The target was NHP2-like protein 1.

Target sequence: MSSVVFQSLLRWAVVESRRGRSTAVMTEADVNPKAYPLADTHLTKKLLDLVQQSCNYKQLRKEANEATKTLNRGISEFIVMAADAEPLEIILHLPLLCEDKNVPYVFVRSKQALGRACGFSRPVIACSVTIKEGSQLKQQIQSIQQSIERLLV

Starting minibinder: DERERRARRLAREIDELLRRIGDPRKRKLAARRLERAVRNGYSLEAARRAAEEGVERYLRNPGMDSLDFLREFREIIRRQ

The two are predicted to dock like this:
């Protein structure tokens, strides 16, 4: 059952012991605790810029239902949600689905800002940046995914 | 080699602890969070302590909501 997990933990532990490294602990913002992880101001700017570019390159699915579909279809690079969704519960299935599908996910503070990044004049509470073969955004997506991975401890 | 033997022992102990989580979804969530923690620089000793505490929390309420379990498990890891 967990032999894959055992081998994965062992591989990472052997690499870590050879480097002799230790890690700093992260801090949490003062928003709804269920909106975890929350991007700081710097990461939020990068996320929203990439969401806007993803929209221009037709690599963006908007709204919670569309994001859910991309996760079920296995075509999502990462998911962005809004921490001020009211009620927040309407998007809380997305973190669990992302964990099931091993897809990075992150919250930004403002649904209005996310909506503007998606090219709308109205709020957007969730969106999915999708996989596209030969994407011009590959390096930026990979950089964002790495940043989200550090938050998803 | 001595570090590798210690790492193998700790990984086995973590695996044994996680098997005590009878709910397959919660077990998978816990395993993924520990793997991510170690990948991001947490020691196997920290992961083992987190697994032990997380299993104890699960056993006190096996029926808790999966998102609540995940949130609590993240807090346990962060405190290590």
């Amino acid at each position: 059952m967990s032999s894959v997990v055992f081998q994965s933990l062992l591989r990472w532990a052997v690499v870590e012991s050879r480097r002799g490294r230790s890690t700093a602990v992260m801090t949490e913002a003062d928003v709804n605790p269920k909106a975890y992880p929350l991007a700081d101001t710097h990461l939020t700017k990068k996320l929203l810029d990439l969401v806007q570019q993803s929209c221009n390159y037709k690599q963006l699915r908007k709204e919670a239902n569309e994001a859910t579909k991309t996760l079920n279809r296995g075509i999502s690079e990462f998911i962005v949600m809004a921490a001020d969704a009211e009620p927040l519960e309407i998007i809380l299935h997305l973190p669990l689905l992302c964990e099931d599908k091993n897809v990075p996910y992150v919250f930004v503070r403002s649904k209005q800002a996310l909506g503007r990044a998606c090219g709308f004049s109205r709020p957007v509470i969730a969106c999915s940046v999708t996989i596209k073969e030969g994407s011009q955004l590959k390096q930026q997506i990979q950089s964002i995914q790495q940043s989200i991975e550090r938050l998803l401890v | 080699d001595e570090r590798e033997r210690r790492a193998r022992r700790l990984a086995r102990e973590i695996d044994e602890l996680l098997r005590r989580i009878g709910d397959p979804r919660k077990r998978k969530l816990a395993a993924r969070r520990l793997e991510r923690a170690v990948r991001n620089g947490y020691s196997l000793e920290a992961a083992r302590r987190a697994a032990e505490e997380g299993v104890e929390r699960y056993l006190r309420n096996p029926g808790m909501d999966s998102l609540d379990f995940l949130r609590e498990f993240r807090e346990i890891i962060r405190r290590q």

Every structure and binding outcome here was predicted by computation, not measured.

Round 1 made the swaps R8Y+R25W+E35H, and predicted binding stayed about the same. Binder Arg25 had formed a salt bridge with target Asp100, whereas tryptophan lay against Asp100 and Leu96. Tyr8 lost the binder's contact with target Leu10, and His35 lost a hydrogen bond to target Ser8. The new packing may have offset those losses. The starting design remained the template.

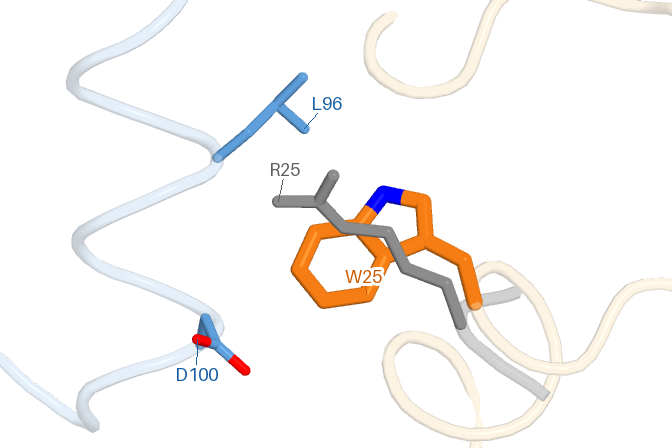
R25W beside target Leu96 and Asp100, with the old side chain gray, the new one orange and target residues blue. Dashes in these pictures mark polar contacts in a single prediction; only those that persist from model to model count as bonds in the text.

Round 2's Y42A+L70P variant was dropped, with weaker predicted binding. Binder Tyr42 had rested on target Val153, and binder Leu70 on target Glu99. The variant could not be placed reliably, so its contacts were unknown. Losing the aromatic ring or putting proline into helix 4 could each have hurt.

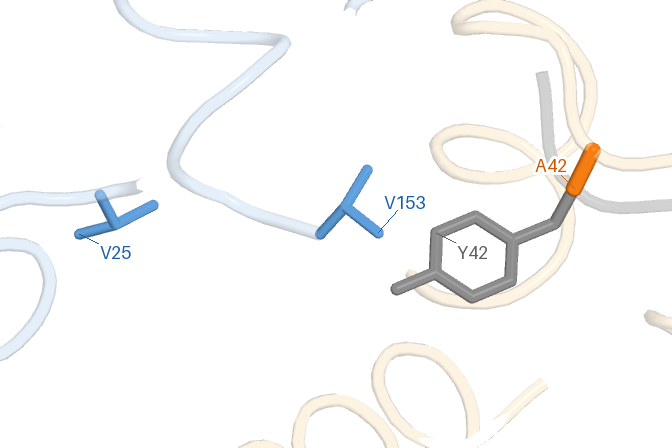
Y42A with target Val25 and Val153.

In round 3, the L70F+R74E mutant was expected to bind less avidly than the template. Binder Arg74 had paired with target Glu99, hydrogen-bonded to Tyr105 and touched Tyr36 and Leu152. No dependable pose emerged. Glutamate may have been repelled by Glu99, while the bulkier binder Phe70 could have crowded the same residue.

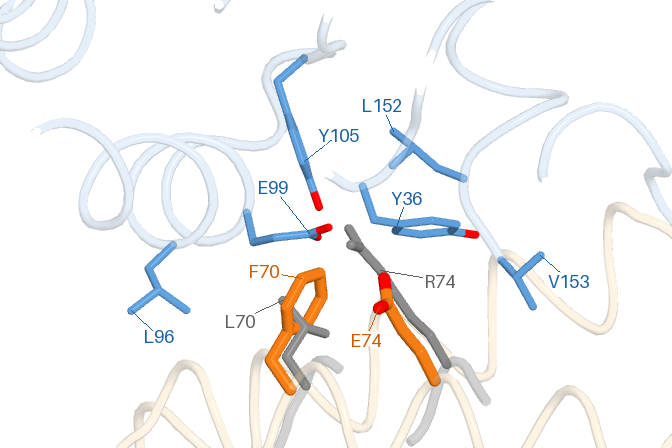
L70F+R74E among target Tyr36, Glu99, Tyr105 and Leu152.

Round 4's N40F+R71A appeared to boost predicted binding. On helix 2, binder Asn40 had reached only target Val153, but phenylalanine also covered Glu149 and Arg150, whose side-chain carbons can support a flat ring. Binder Arg71 had merely grazed target Pro33 and Lys34, and alanine made no lasting contact. The ring was the likelier contributor, though the swaps were not separated. Both entered the template.

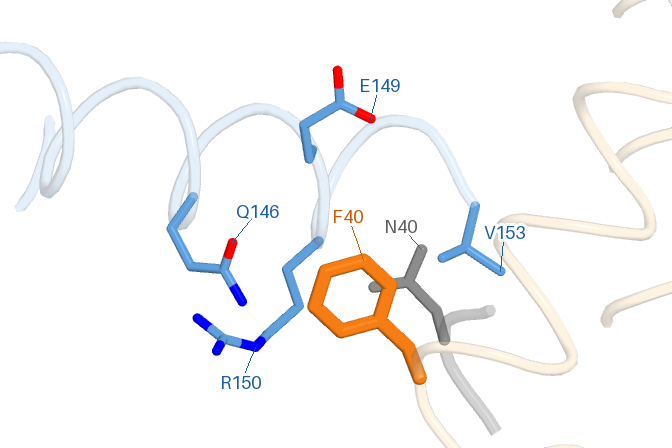
N40F against target Gln146, Glu149, Arg150 and Val153.

Round 5 set R32Q+F40E against the new template, and the predicted advantage went to the template. Binder Gln32 kept the hydrogen bond to the backbone of target Glu99 but lost arginine's packing against Asn102. Binder Glu40 touched only target Val153, giving up the ring's broader coverage and perhaps bringing an unwelcome charge near Glu149.

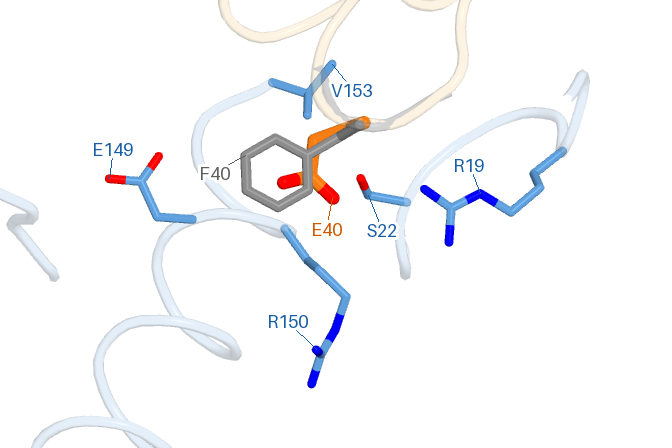
F40E with target Glu149, Arg150 and Val153, the old binder overlaid on the new pose.

For S66P+R74I in round 6, the computed outcome was negative for binding. Binder Ser66 had sat against target Leu96, which proline only brushed. Binder Ile74 kept the contact with target Tyr36, by then Arg74's only steady partner. Elsewhere, binder Arg36 gained a hydrogen bond to target Asn102, but Phe40 slipped off target Val153. The lost packing may have outweighed that bond.

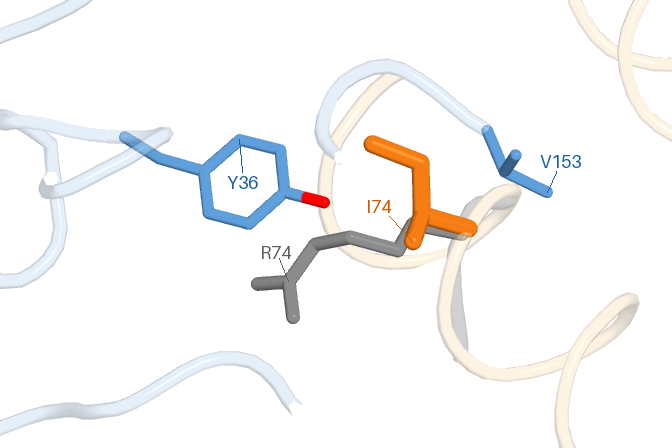
R74I near target Tyr36 and Val153, the old binder overlaid on the new pose.

Round 7 introduced L29V+F40V, and predicted binding declined. Both swaps shortened side chains on the binder's helix 2: Val29 no longer reached target Glu99, and Val40 retained only target Val153. Binder Glu35 gained a hydrogen bond to target Ser8, and binder Val38 and Leu44 met target Leu9, but these apparently did not make up for the lost reach.

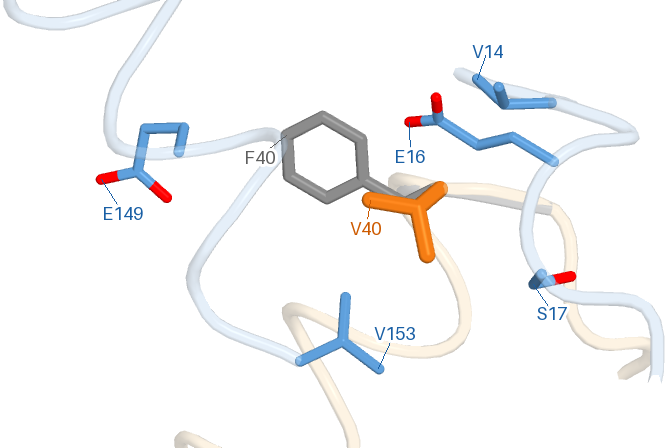
F40V with target Glu149 and Val153, the old binder overlaid on the new pose.

The R32E+R36K+R74L variant of round 8 was discarded, with far weaker predicted binding. Binder Arg36 had formed salt bridges with target Glu99 and Glu149, Arg32 had bonded to the target's Glu99 backbone, and Arg74 had leaned on target Tyr36. The variant had no trustworthy pose. Charge reversal at position 32, beside an acidic patch, was one plausible cause.

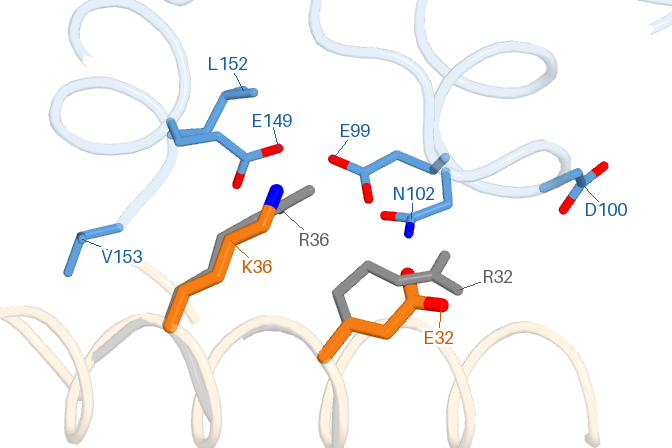
R32E+R36K on the earlier pose, near target Glu99, Asp100, Asn102 and Glu149.

In round 9, the R74N+I77L mutant was predicted to bind less tightly than the template. Binder Asn74 still touched target Tyr36, neither side chain at binder position 77 made steady contact, and binder Glu35 gained a hydrogen bond to target Ser8. The contacts did not explain the decline.

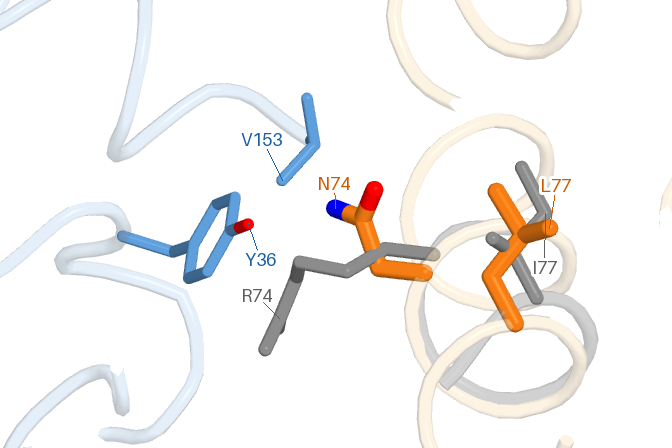
R74N+I77L near target Tyr36 and Val153, the old binder overlaid on the new pose.

Round 10's R36I+R74D appeared to strengthen modelled binding. Binder Ile36 gave up the salt bridges to target Glu99 and Glu149 and only skimmed Glu149, Leu152 and Val153, while binder Asp74 stayed on target Tyr36. Binder Lys28 gained a hydrogen bond to the backbone of target Asp100, but binder Arg32 and Arg33 lost their bonds to the target backbone. These contacts did not readily account for the gain, though they showed that the Arg36 salt bridges were dispensable here. The variant became the template.

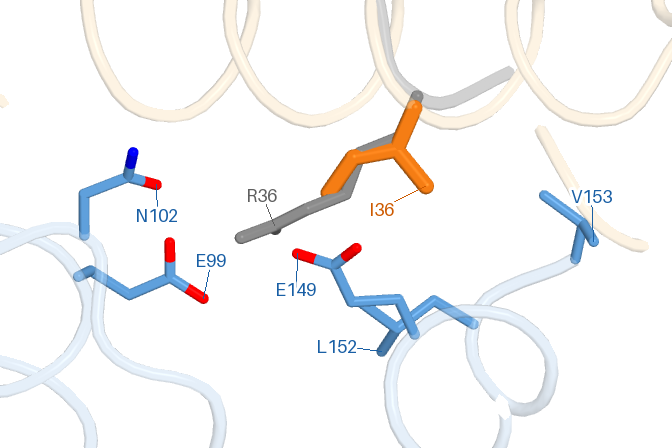
R36I among target Glu99, Glu149, Leu152 and Val153.

Round 11 compared L70V+R78M with the template, which held a large predicted advantage. On helix 4, binder Leu70 had contacted target Glu99, and binder Arg78 had both touched and hydrogen-bonded to target Tyr36. The variant's placement was uncertain, but valine's shorter reach and methionine's inability to donate that bond could both have mattered.

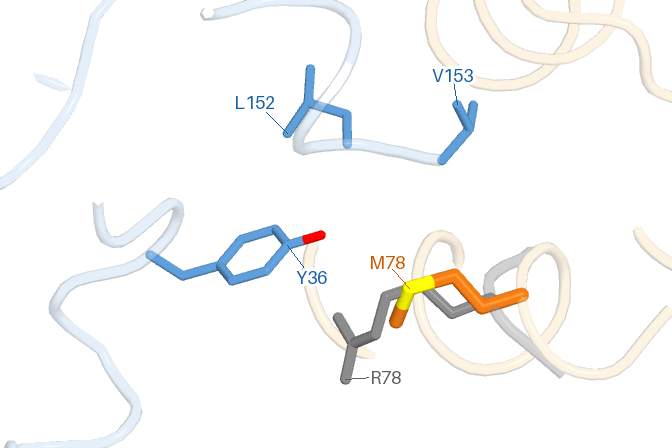
R78M on the earlier pose, with target Tyr36, Leu152 and Val153.

The computed outcome of R25S+K28Y+R33A in round 12 was strongly negative for binding. Binder Arg25 and Lys28 had engaged the side chain and backbone of target Asp100, respectively, while binder Arg33 had paired with target Glu99 and bonded to Tyr105. No reliable pose was found. Stripping these positive charges from helix 2 probably spoiled its match to the acidic patch.

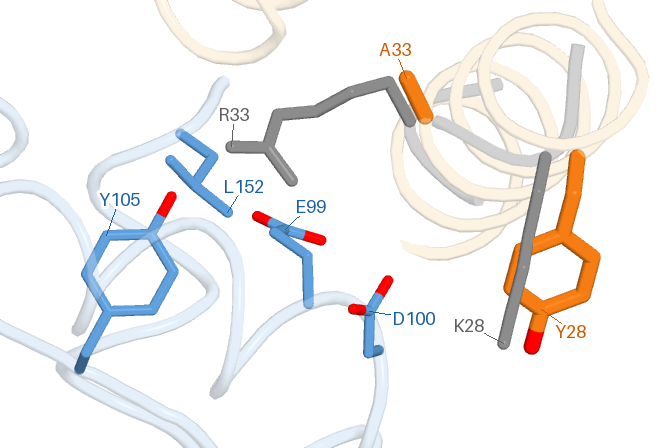
K28Y+R33A on the earlier pose, with target Glu99, Asp100, Tyr105 and Leu152.

Round 13 brought in R39N+F40E, and predicted binding fell sharply. Binder Arg39 had formed a salt bridge with target Glu149, and binder Phe40 had covered that residue along with Arg150 and Val153. The new contacts could not be established, but removing a positive partner for Glu149 while adding an acid next door likely turned attraction into repulsion.

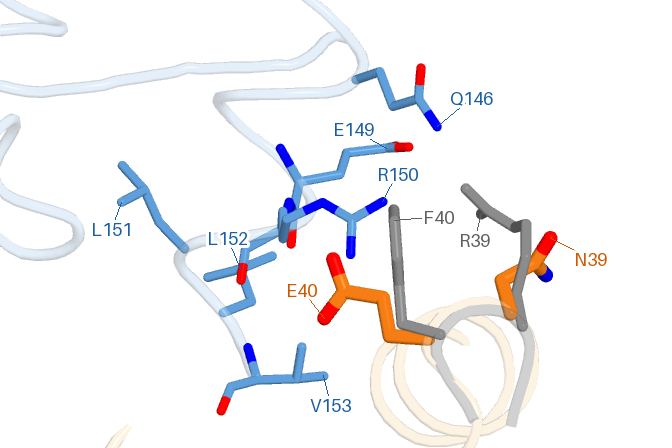
R39N+F40E on the earlier pose, with target Glu149, Arg150 and Val153.

Round 14's F73M+D74R+I77V variant was a keeper, predicted to bind better. The restored binder Arg74 touched target Val153 as well as Tyr36, and binder Val77 settled against Val153, which isoleucine had only grazed. Binder position 73 made no steady contact either way. Binder Ile36 also met target Val153 as Phe40 left it, and binder Lys28 bonded to target Asn102. Binder Arg33 traded its bond to target Tyr105 and its packing against Leu152 for a bond to the Leu152 backbone. A closer fit around the target's C-terminus may have helped, and all three swaps joined the template.

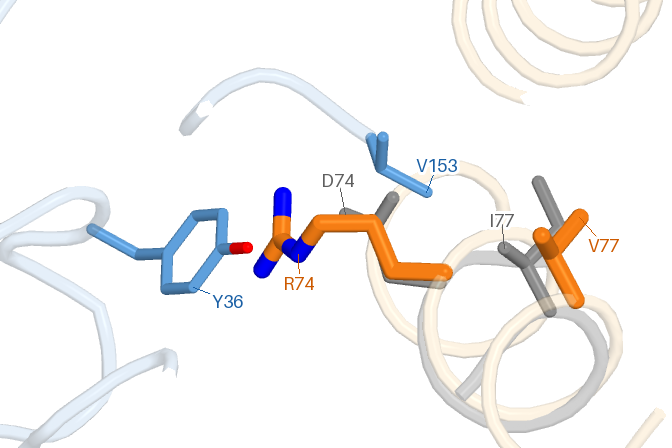
D74R+I77V near target Tyr36 and Val153, the old binder overlaid on the new pose.

In round 15, the L67E+R74M mutant was expected to bind far less avidly than the template. Binder Leu67 had nestled against target Leu92 and Leu96, a greasy surface that probably suited a carboxylate poorly. Methionine may also have disturbed binder Arg74's fit against target Tyr36 and Val153, but there was no credible pose to check.

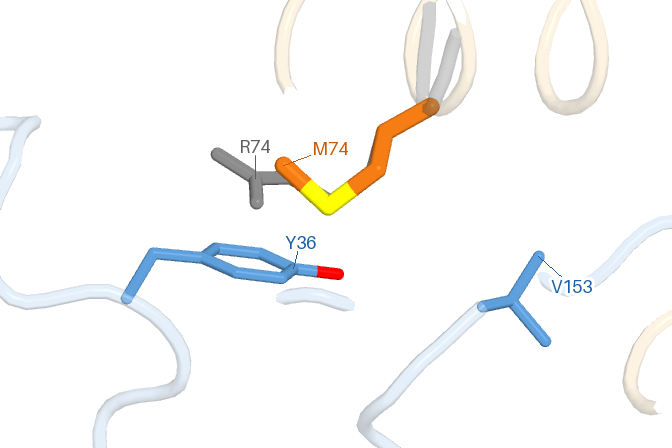
R74M on the earlier pose, with target Tyr36 and Val153.

Round 16's L18E+A31I appeared to compromise predicted binding severely. Binder Ala31 had sat against target Val5, which binder Leu18 lightly touched from helix 1. The variant could not be positioned with confidence. Isoleucine may have been too large for alanine's space, and glutamate may have upset the binder's own packing.

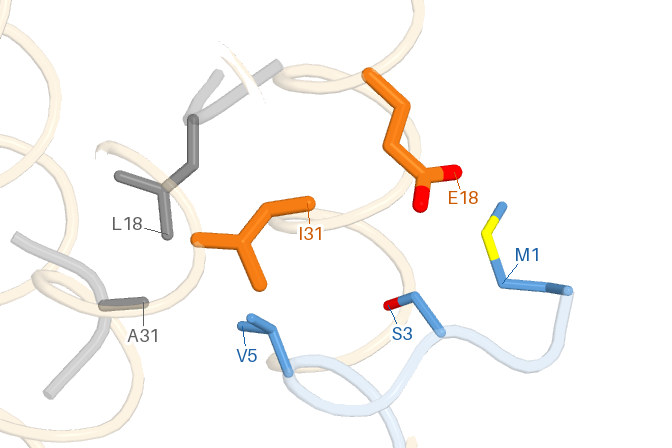
L18E+A31I on the earlier pose, with target Met1, Ser3 and Val5.

Round 17 put L29F+F40L+L67K against the template, and the prediction favored the template by a wide margin. Binder Leu29 had contacted target Glu99, Phe40 had covered target Glu149 and Arg150, and Leu67 had met target Leu92 and Leu96. With no settled pose, charge on the leucine patch was again a suspect, although either reshaped side chain could have contributed.

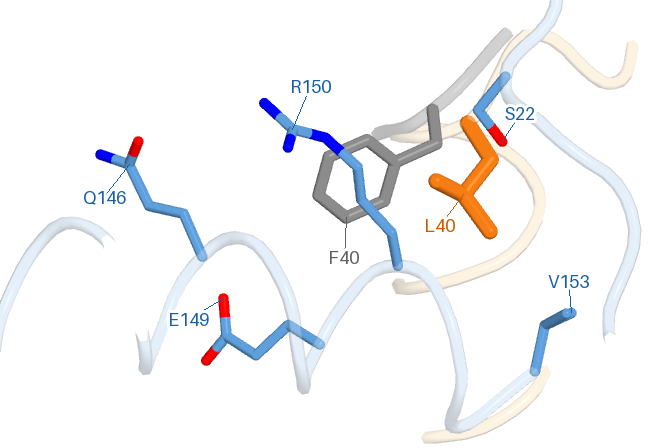
F40L with target Gln146, Glu149, Arg150 and Val153.

The best design overall came from round 14. It carried R36I+N40F+R71A+F73M+I77V and was predicted to bind far better than the start, with a confidently modelled interface.

Final sequence: DERERRARRLAREIDELLRRIGDPRKRKLAARRLEIAVRFGYSLEAARRAAEEGVERYLRNPGMDSLDFLAEMREIVRRQ

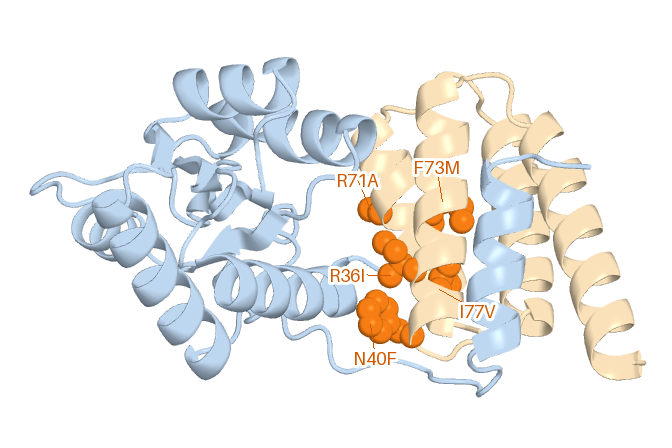
The final complex, with the target pale blue, the binder pale orange and side chains that differ from the start as orange spheres.

For this target, the predictions favored positive side chains at binder positions 25, 28, 32 and 33, facing target Glu99, Asp100 and Asn102, although a variant with Trp25 held level. At the target's C-terminal end, they favored binder Arg39 paired with Glu149, an aromatic ring at binder position 40 across Glu149 and Arg150, and nonpolar binder residues at 36 and 77 against Val153. Binder Arg74 suited target Tyr36 in the best design, though an improved variant also carried aspartate there. The nonpolar contacts to preserve included binder Leu67 on target Leu92 and Leu96, and the small binder Ala31 on target Val5.

The predictions disfavored variants with acids at binder positions 18, 32 or 40, either charge at 67, prolines in helix 4, extra bulk at 31, or replacements for Leu29, Leu70 or Arg78. Since every round combined swaps, these position-by-position preferences remained inferences.